The surface our binder covers is mostly helical, a patch of alanines and glycines set among larger side chains, with charged residues around its edge. It belongs to an ABC transporter related protein from Pseudomonadota.

The target: MNHLLPALRVQGLTFGYPHRPVFENFEARLLPGPNLVRGDESTGKTTLLRLLAGDLVPQAGNLVLELPGRPPAAAPFRNHVAWFDPRSDALEGQTPRDWYGRLPQSQAAWDAAALQGHVQGFMLEPHLDKPFGALSTGTRRKVLMAGAFACAAPLTLIDEPVAGLDKASVAYLALALKQLAMCTDRMVVVAHYEALAGVPWAQVVDLPGA

The starting design: MKKRKNFAPEFILEISTDKVFAVVFRFGDTYFIFFYRKPSSPSDPPELLELIELEADLEEVIKIVLKLLKKF

Predicted starting complex, target first:
Amino acid sequence: MNHLLPALRVQGLTFGYPHRPVFENFEARLLPGPNLVRGDESTGKTTLLRLLAGDLVPQAGNLVLELPGRPPAAAPFRNHVAWFDPRSDALEGQTPRDWYGRLPQSQAAWDAAALQGHVQGFMLEPHLDKPFGALSTGTRRKVLMAGAFACAAPLTLIDEPVAGLDKASVAYLALALKQLAMCTDRMVVVAHYEALAGVPWAQVVDLPGA
Amino acid sequence: MKKRKNFAPEFILEISTDKVFAVVFRFGDTYFIFFYRKPSSPSDPPELLELIELEADLEEVIKIVLKLLKKF
């Protein structure tokens, strides 16, 4: 058996803000399918996603993405990542419909049929022509997640997906993540404080305490 | 689509009554049916009443959906 298995590897990761260490020689291995990065609000969940997305640069260590049929990608590997920070105001003047219409220009694997399924599952149709600035926090998160999943990137990063979501939307999210558990060539990393029910997590990584 | 498998639940159809509607997704050989109560206000999200997983052909799924919609 080939010992080079598909993985997202975090090797010796060291990172901190001025006077606030976050990771010191942190080790983790994430697998194809849905992965949970679990921790309380101050444990570095969002920081890890930003490091994986290339928005932050590690002070030491390696971040390596290995998937079947692709050469390994060392960070920064932004062209392999779908990450739309729910706290960003970069989209405030745009509508979801216009934004979805532009994503195929930069996302070679864009999957319009998948987007349509997510729009139905998250009940987004009434919101597609409202500017991002007019959306509730929960609706904004659903719009961003639907777009991120539809990018069909090797690595999809989702931060605190349940904040502001109704029960029906959480149930659909669990279904979408369950389907991704059957993938051998995609990884989803979900940062959250607890596991979502019904998701067959490929890995659960508990972050060390602050 | 024909050259790349869709990695999302496939939307199949929606069936509505006056008060309730069902949304049907397919994932592999399994259907997932979300049953919702329509909101009393258009600004409110619909209420999830039940989620059912069925391994059946589409005709059987539709029969079950129609039967259950009458009960809600």
């Amino acid at each position: 058996m080939n010992h080079l298995l598909p993985a997202l590897r975090v090797q010796g990761l060291t990172f901190g803000y001025p006077h606030r260490p976050v990771f010191e020689n942190f080790e983790a291995r994430l697998l194809p399918g849905p992965n949970l990065v679990r921790g309380d609000e101050s444990t570095g969940k969002t920081t890890l996603l930003r490091l994986l997305a290339g928005d932050l640069v590690p002070q030491a260590g390696n971040l390596v993405l290995e998937l079947p049929g692709r050469p390994p990608a060392a960070a920064p590997f932004r062209n392999h990542v779908a990450w739309f920070d729910p706290r960003s105001d970069a989209l405030e003047g745009q509508t979801p419909r216009d934004w979805y219409g532009r994503l195929p220009q930069s996302q070679a694997a864009w999957d319009a049929a998948a987007l349509q399924g997510h729009v139905q599952g998250f009940m987004l149709e009434p919101h597609l022509d409202k500017p991002f600035g007019a959306l509730s926090t929960g609706t904004r998160r659903k719009v961003l997640m639907a777009g991120a999943f539809a990018c069909a990137a090797p690595l999809t990063l989702i931060d605190e997906p349940v904040a502001g979501l109704d029960k029906a939307s959480v149930a659909y999210l669990a279904l979408a993540l369950k389907q991704l558990a059957m993938c051998t060539d995609r990884m989803v990393v979900v940062a959250h404080y607890e596991a979502l029910a019904g998701v067959p997590w490929a890995q659960v990584v508990d972050l060390p305490g602050a | 689509m024909k050259k790349r498998k869709n990695f999302a639940p496939e939307f199949i159809l929606e069936i509505s009554t006056d008060k309730v509607f069902a949304v049907v997704f397919r994932f592999g050989d399994t259907y997932f049916i979300f049953f919702y109560r329509k909101p009393s206000s258009p600004s409110d999200p619909p209420e999830l009443l039940e989620l059912i997983e069925l391994e059946a052909d589409l005709e059987e799924v539709i029969k079950i959906v129609l039967k259950l919609l009458k009960k809600f």

This 72-residue minibinder meets the patch with a four-stranded sheet and its loops. All the structures and binding effects we discuss are computed, not measured. Each trial makes substitutions in the running best and is compared with it.

## Trial 1: F21R/F32I

We begin in the binder's sheet, where F21 rests on target M123 and F32 on target L175. F21R/F32I has no predicted effect on binding. Both contacts survive, and R21 adds a hydrogen bond to target Q120, while binder E53 loses its salt bridge to target K178. Gains and losses may cancel. We keep the starting design.

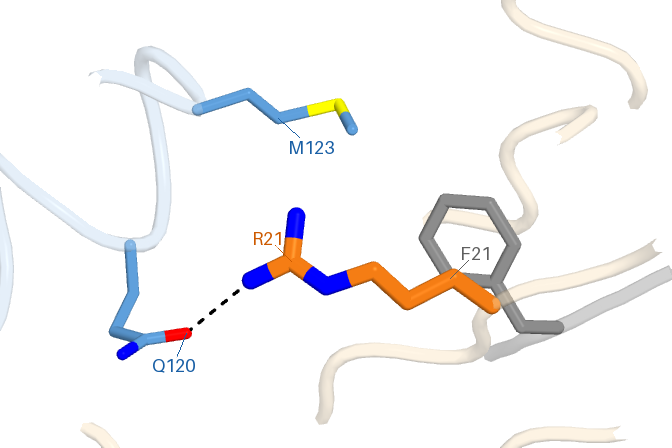
F21R beside target Q120 and M123, with the old side chain in gray, the new one in orange and target residues in blue. Here and below, any dashes link polar atoms that lie close in one sampled model; a bond that most other predictions lack is treated as absent in the text.

## Trial 2: V23H

Binder V23, on the second strand, makes no lasting contact with the target. With V23H, the modelled complex seems much more tightly bound. The histidine lies against target M123, so its longer, flat side chain probably spans a gap that valine cannot. This becomes the running best.

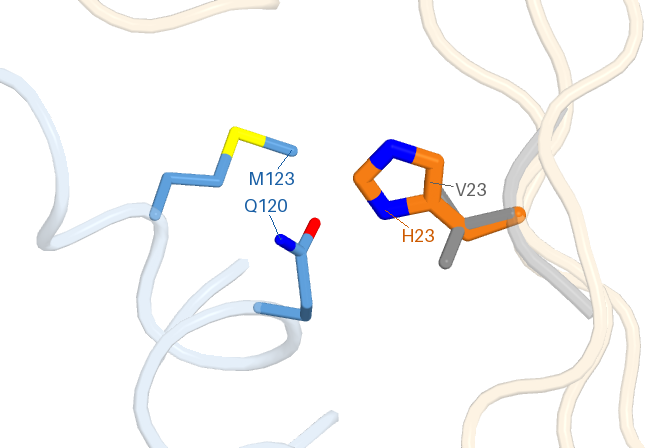
V23H with target Q120 and M123.

## Trial 3: F7V/A8I/F34K

In the binder's N-terminal loop, F7 touches target C183 and A8 touches target A114. On the third strand, F34 covers target A171, Y172 and L175. Computed for F7V/A8I/F34K: far weaker binding. The variant has no reliable placement, so we cannot read its contacts. A charged lysine on that largely nonpolar patch is a plausible cause, but any of the three substitutions could contribute. None is kept.

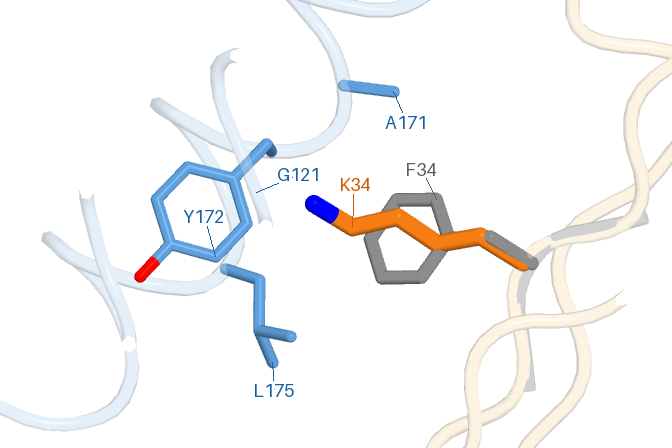
F34K, laid onto the earlier design's pose, with target G121, A171, Y172 and L175.

## Trial 4: M1G

The binder's first residue, M1, has no regular partner on the target. Given M1G, the variant is expected to roughly equal the running best in binding. Glycine finds no partner either, consistent with a free chain end. Methionine stays.

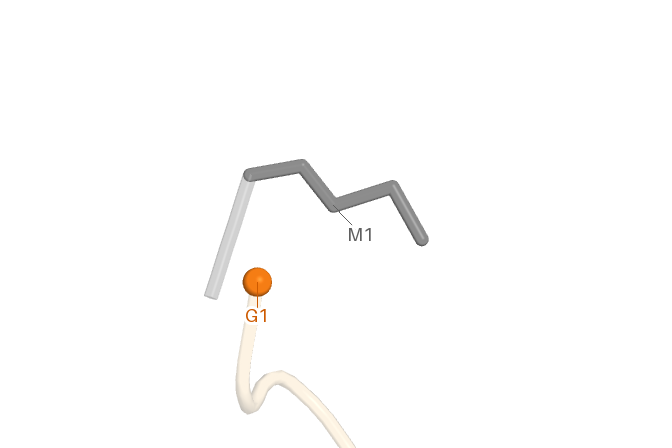
M1G, with the old binder laid onto the new pose and no target residue near enough to draw.

## Trial 5: R4S/F7Y

Binder R4 sits near target R186, one positive charge beside another, and binder F7 touches target C183. If R4S/F7Y is applied, predicted binding goes up. S4 hydrogen-bonds to target D111 and touches A114, while Y7 contacts target M182 as well as C183. Binder N6 also reaches target A152. Relief of repulsion and a better-seated loop could both help, though we cannot separate the two substitutions. Both carry forward.

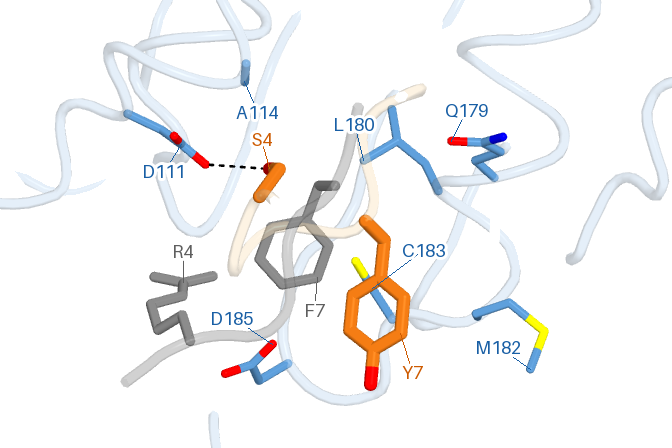
R4S/F7Y with target D111, A114, Q179, L180, M182, C183 and D185.

## Trial 6: N6M/F34W

Binder N6 now hydrogen-bonds to target D111 and touches A152, and binder F34 still covers target A171, Y172 and L175. N6M/F34W leaves predicted binding about the same. Tryptophan keeps those three contacts and adds a hydrogen bond to the backbone of target A168. M6 bonds through its own backbone to target Q179, but the binder's residues 4 and 6 both let go of D111. There appears to be room for a larger ring, although opposing effects could be hidden here. The running best stands.

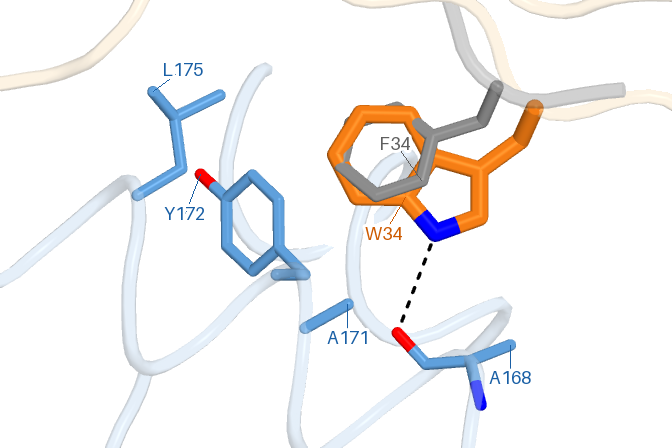
F34W with target A168, A171, Y172 and L175.

## Trial 7: E53I

On the binder's fourth strand, E53 forms a salt bridge with target K178. With E53I, the predicted complex seems much more loosely bound. Isoleucine hardly reaches the lysine, and the binder's N-terminal loop loses contacts with target D111, A152 and M182. An acid probably suits this spot better than a hydrocarbon does. Yet the bridge vanished in trial 1 at no net cost, so its loss may not be the whole explanation. We keep E53.

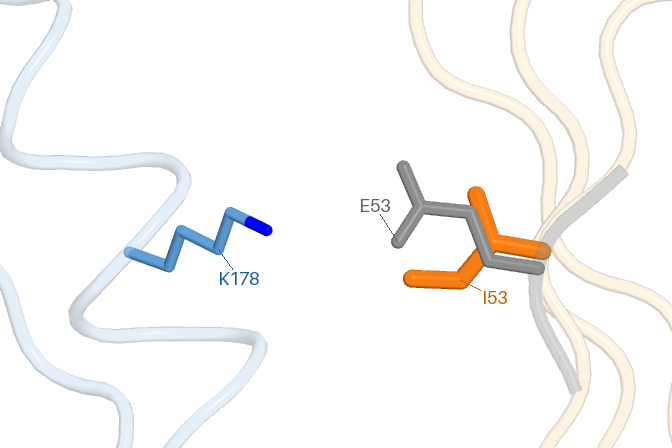
E53I with target K178.

## Trial 8: K2A/F32L/F34L

Binder K2 has no stable contact, F32 leans on target L175, and F34 spans target A171, Y172 and L175. Computed for K2A/F32L/F34L: much weaker binding. A2 remains free and L32 still meets L175, but L34 only grazes it. Binder F25 also loses target G121. Position 34 is the likeliest cause, since its contacts shrink most, but this trial does not isolate it. We discard all three.

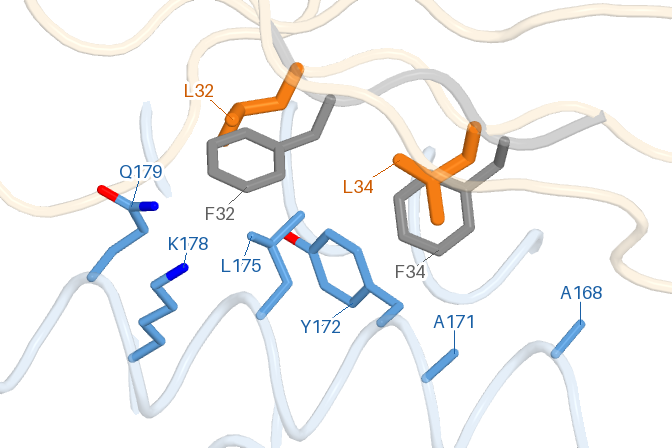
F32L/F34L with target A168, A171, Y172, L175, K178 and Q179.

## Trial 9: K3S/A8N/V65A

Binder A8 touches target A114, while K3 in the same loop and V65 in the binder's helix make no sustained contact. Given K3S/A8N/V65A, the variant is expected to surpass the running best in binding. N8 keeps A114 and hydrogen-bonds to target D111, which binder S4 releases. The pose shifts, taking binder P9 off target Y172 and onto A114, G117 and H118. S3 and A65 stay clear of the target. The asparagine may anchor the loop, but the gain belongs to the set, and all three carry forward.

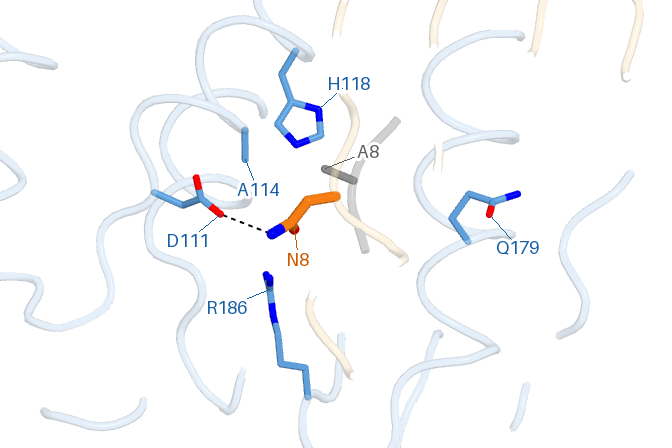
A8N with target D111, A114, H118, Q179 and R186.

## Trial 10: P9M

Binder P9 now nestles against target A114, G117 and H118. If P9M is applied, modelled binding goes down. Methionine contacts target L175 and Q179 instead, and binder F27 trades L175 for target M182. Proline's compact ring probably fits close to the target helix and restrains the loop in a way a flexible side chain cannot. Proline stays.

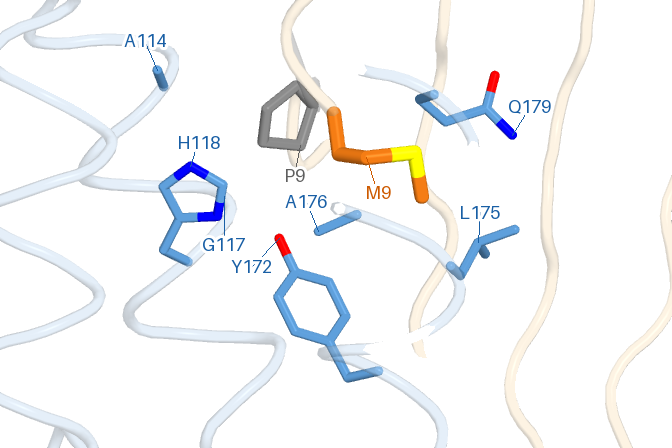
P9M with target A114, G117, H118, Y172, L175, A176 and Q179.

## Trial 11: F25Y

Binder F25, on the second strand, lies across target G117, Q120, G121 and Y172. F25Y weakens predicted binding. The tyrosine keeps only Y172 of those and picks up target L175. The pose moves, and although the binder's loop finds new hydrogen bonds, N8 loses target D111. Glycines let a ring come very close to a helix, which may leave no room for an added hydroxyl. We keep F25.

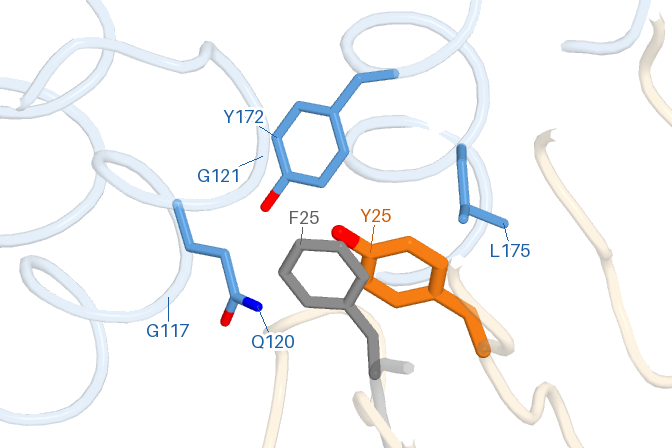
F25Y with target G117, Q120, G121, Y172 and L175.

## Trial 12: F34V

In the running best, binder F34 contacts target Y172 and L175. With F34V, the computed complex seems far more loosely bound. Valine holds neither contact, and binder F25 loses target G117. This substitution comes alone, and it suggests that being hydrophobic is not enough here: the side chain has to reach the target. Valine is dropped.

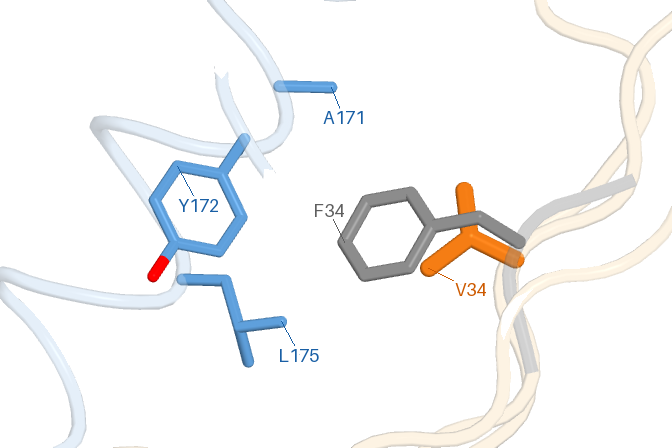
F34V with target A171, Y172 and L175.

## Trial 13: F34S

Again we start from binder F34 against target Y172 and L175. Computed for F34S: weaker binding. Serine also loses touch with the target, again pointing to the missing ring. The penalty is smaller than for valine. Binder Y7 gains a hydrogen bond to the backbone of target M182, but the contacts do not clearly account for the difference. F34 stays.

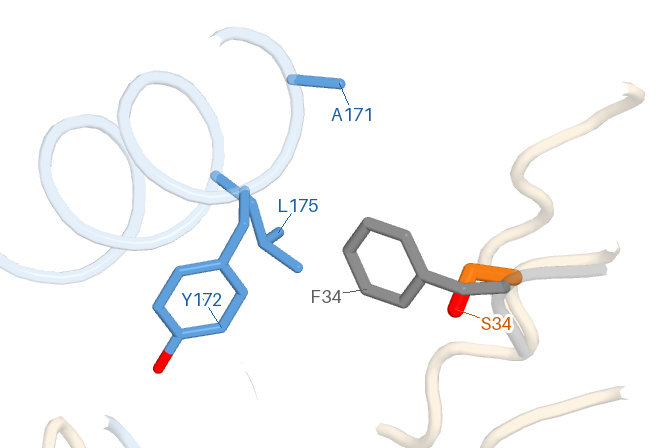
F34S with target A171, Y172 and L175.

## Trial 14: L13R

Binder L13, on the first strand, makes no persistent contact with the target. Given L13R, the variant is expected to bind more tightly than the running best. Arginine has no steady partner either, so the contacts offer no explanation. R13 carries forward.

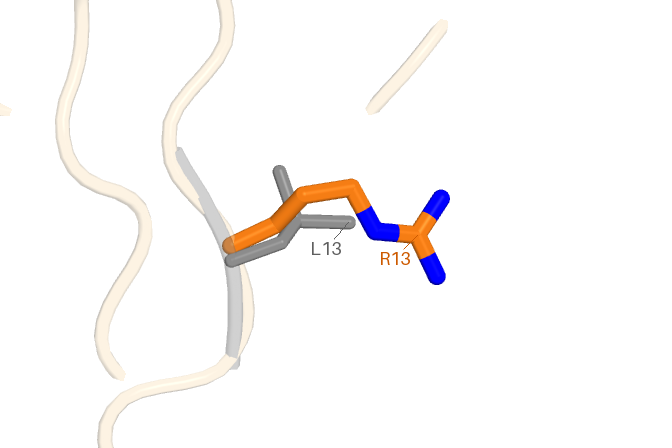
L13R, with no target residue near enough to draw.

## Trial 15: M1G/Y36F

By now binder M1 touches target T184, and Y36, on the third strand, contacts target M123 and A168. If M1G/Y36F is applied, predicted binding falls. F36 keeps both contacts, while G1 loses T184. The missing hydroxyl may matter, but so may the methionine, because M1G was neutral only when M1 had no partner. Neither substitution is kept.

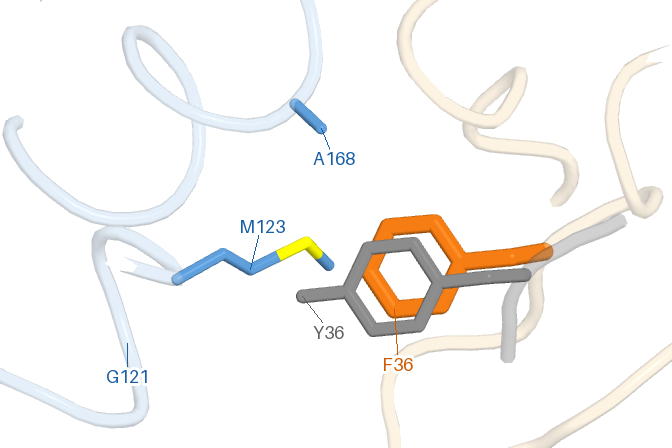
Y36F with target G121, M123 and A168.

## What this target wants

The best design overall comes from trial 14. It carries K3S/R4S/F7Y/A8N/L13R/V23H/V65A and is predicted to bind far better than the start, with a confidently modelled interface.

Its sequence: MKSSKNYNPEFIREISTDKVFAHVFRFGDTYFIFFYRKPSSPSDPPELLELIELEADLEEVIKIALKLLKKF

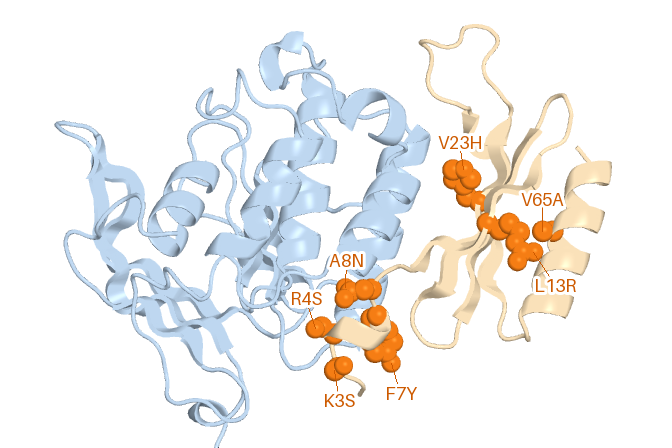
The final complex, with the target in pale blue, the binder in pale orange and side chains that differ from the start as orange spheres.

The predictions favor a sheet that presents aromatic rings to the target's helices. Binder position 34 wants a large ring over target A171, Y172 and L175: phenylalanine serves, and tryptophan appears tolerated. Position 25 prefers phenylalanine to tyrosine beside target G121, and position 23 favors histidine against target M123. Positions 21 and 32 seem more permissive.

In the binder's N-terminal loop, the models favor proline at 9, against target G117 and H118. They also favor S4, Y7 and N8, each introduced alongside other substitutions, with Y7 on target M182 and C183 and N8 hydrogen-bonding to target D111 and R186. Binder E53 is worth keeping, although its salt bridge is not a steady feature of the final model, and R13 is favored for reasons we cannot see.

The predictions argue against small side chains at binder position 34, a hydroxyl on the ring at 25, methionine at 9, isoleucine at 53 and, more tentatively, a positive charge next to target R186.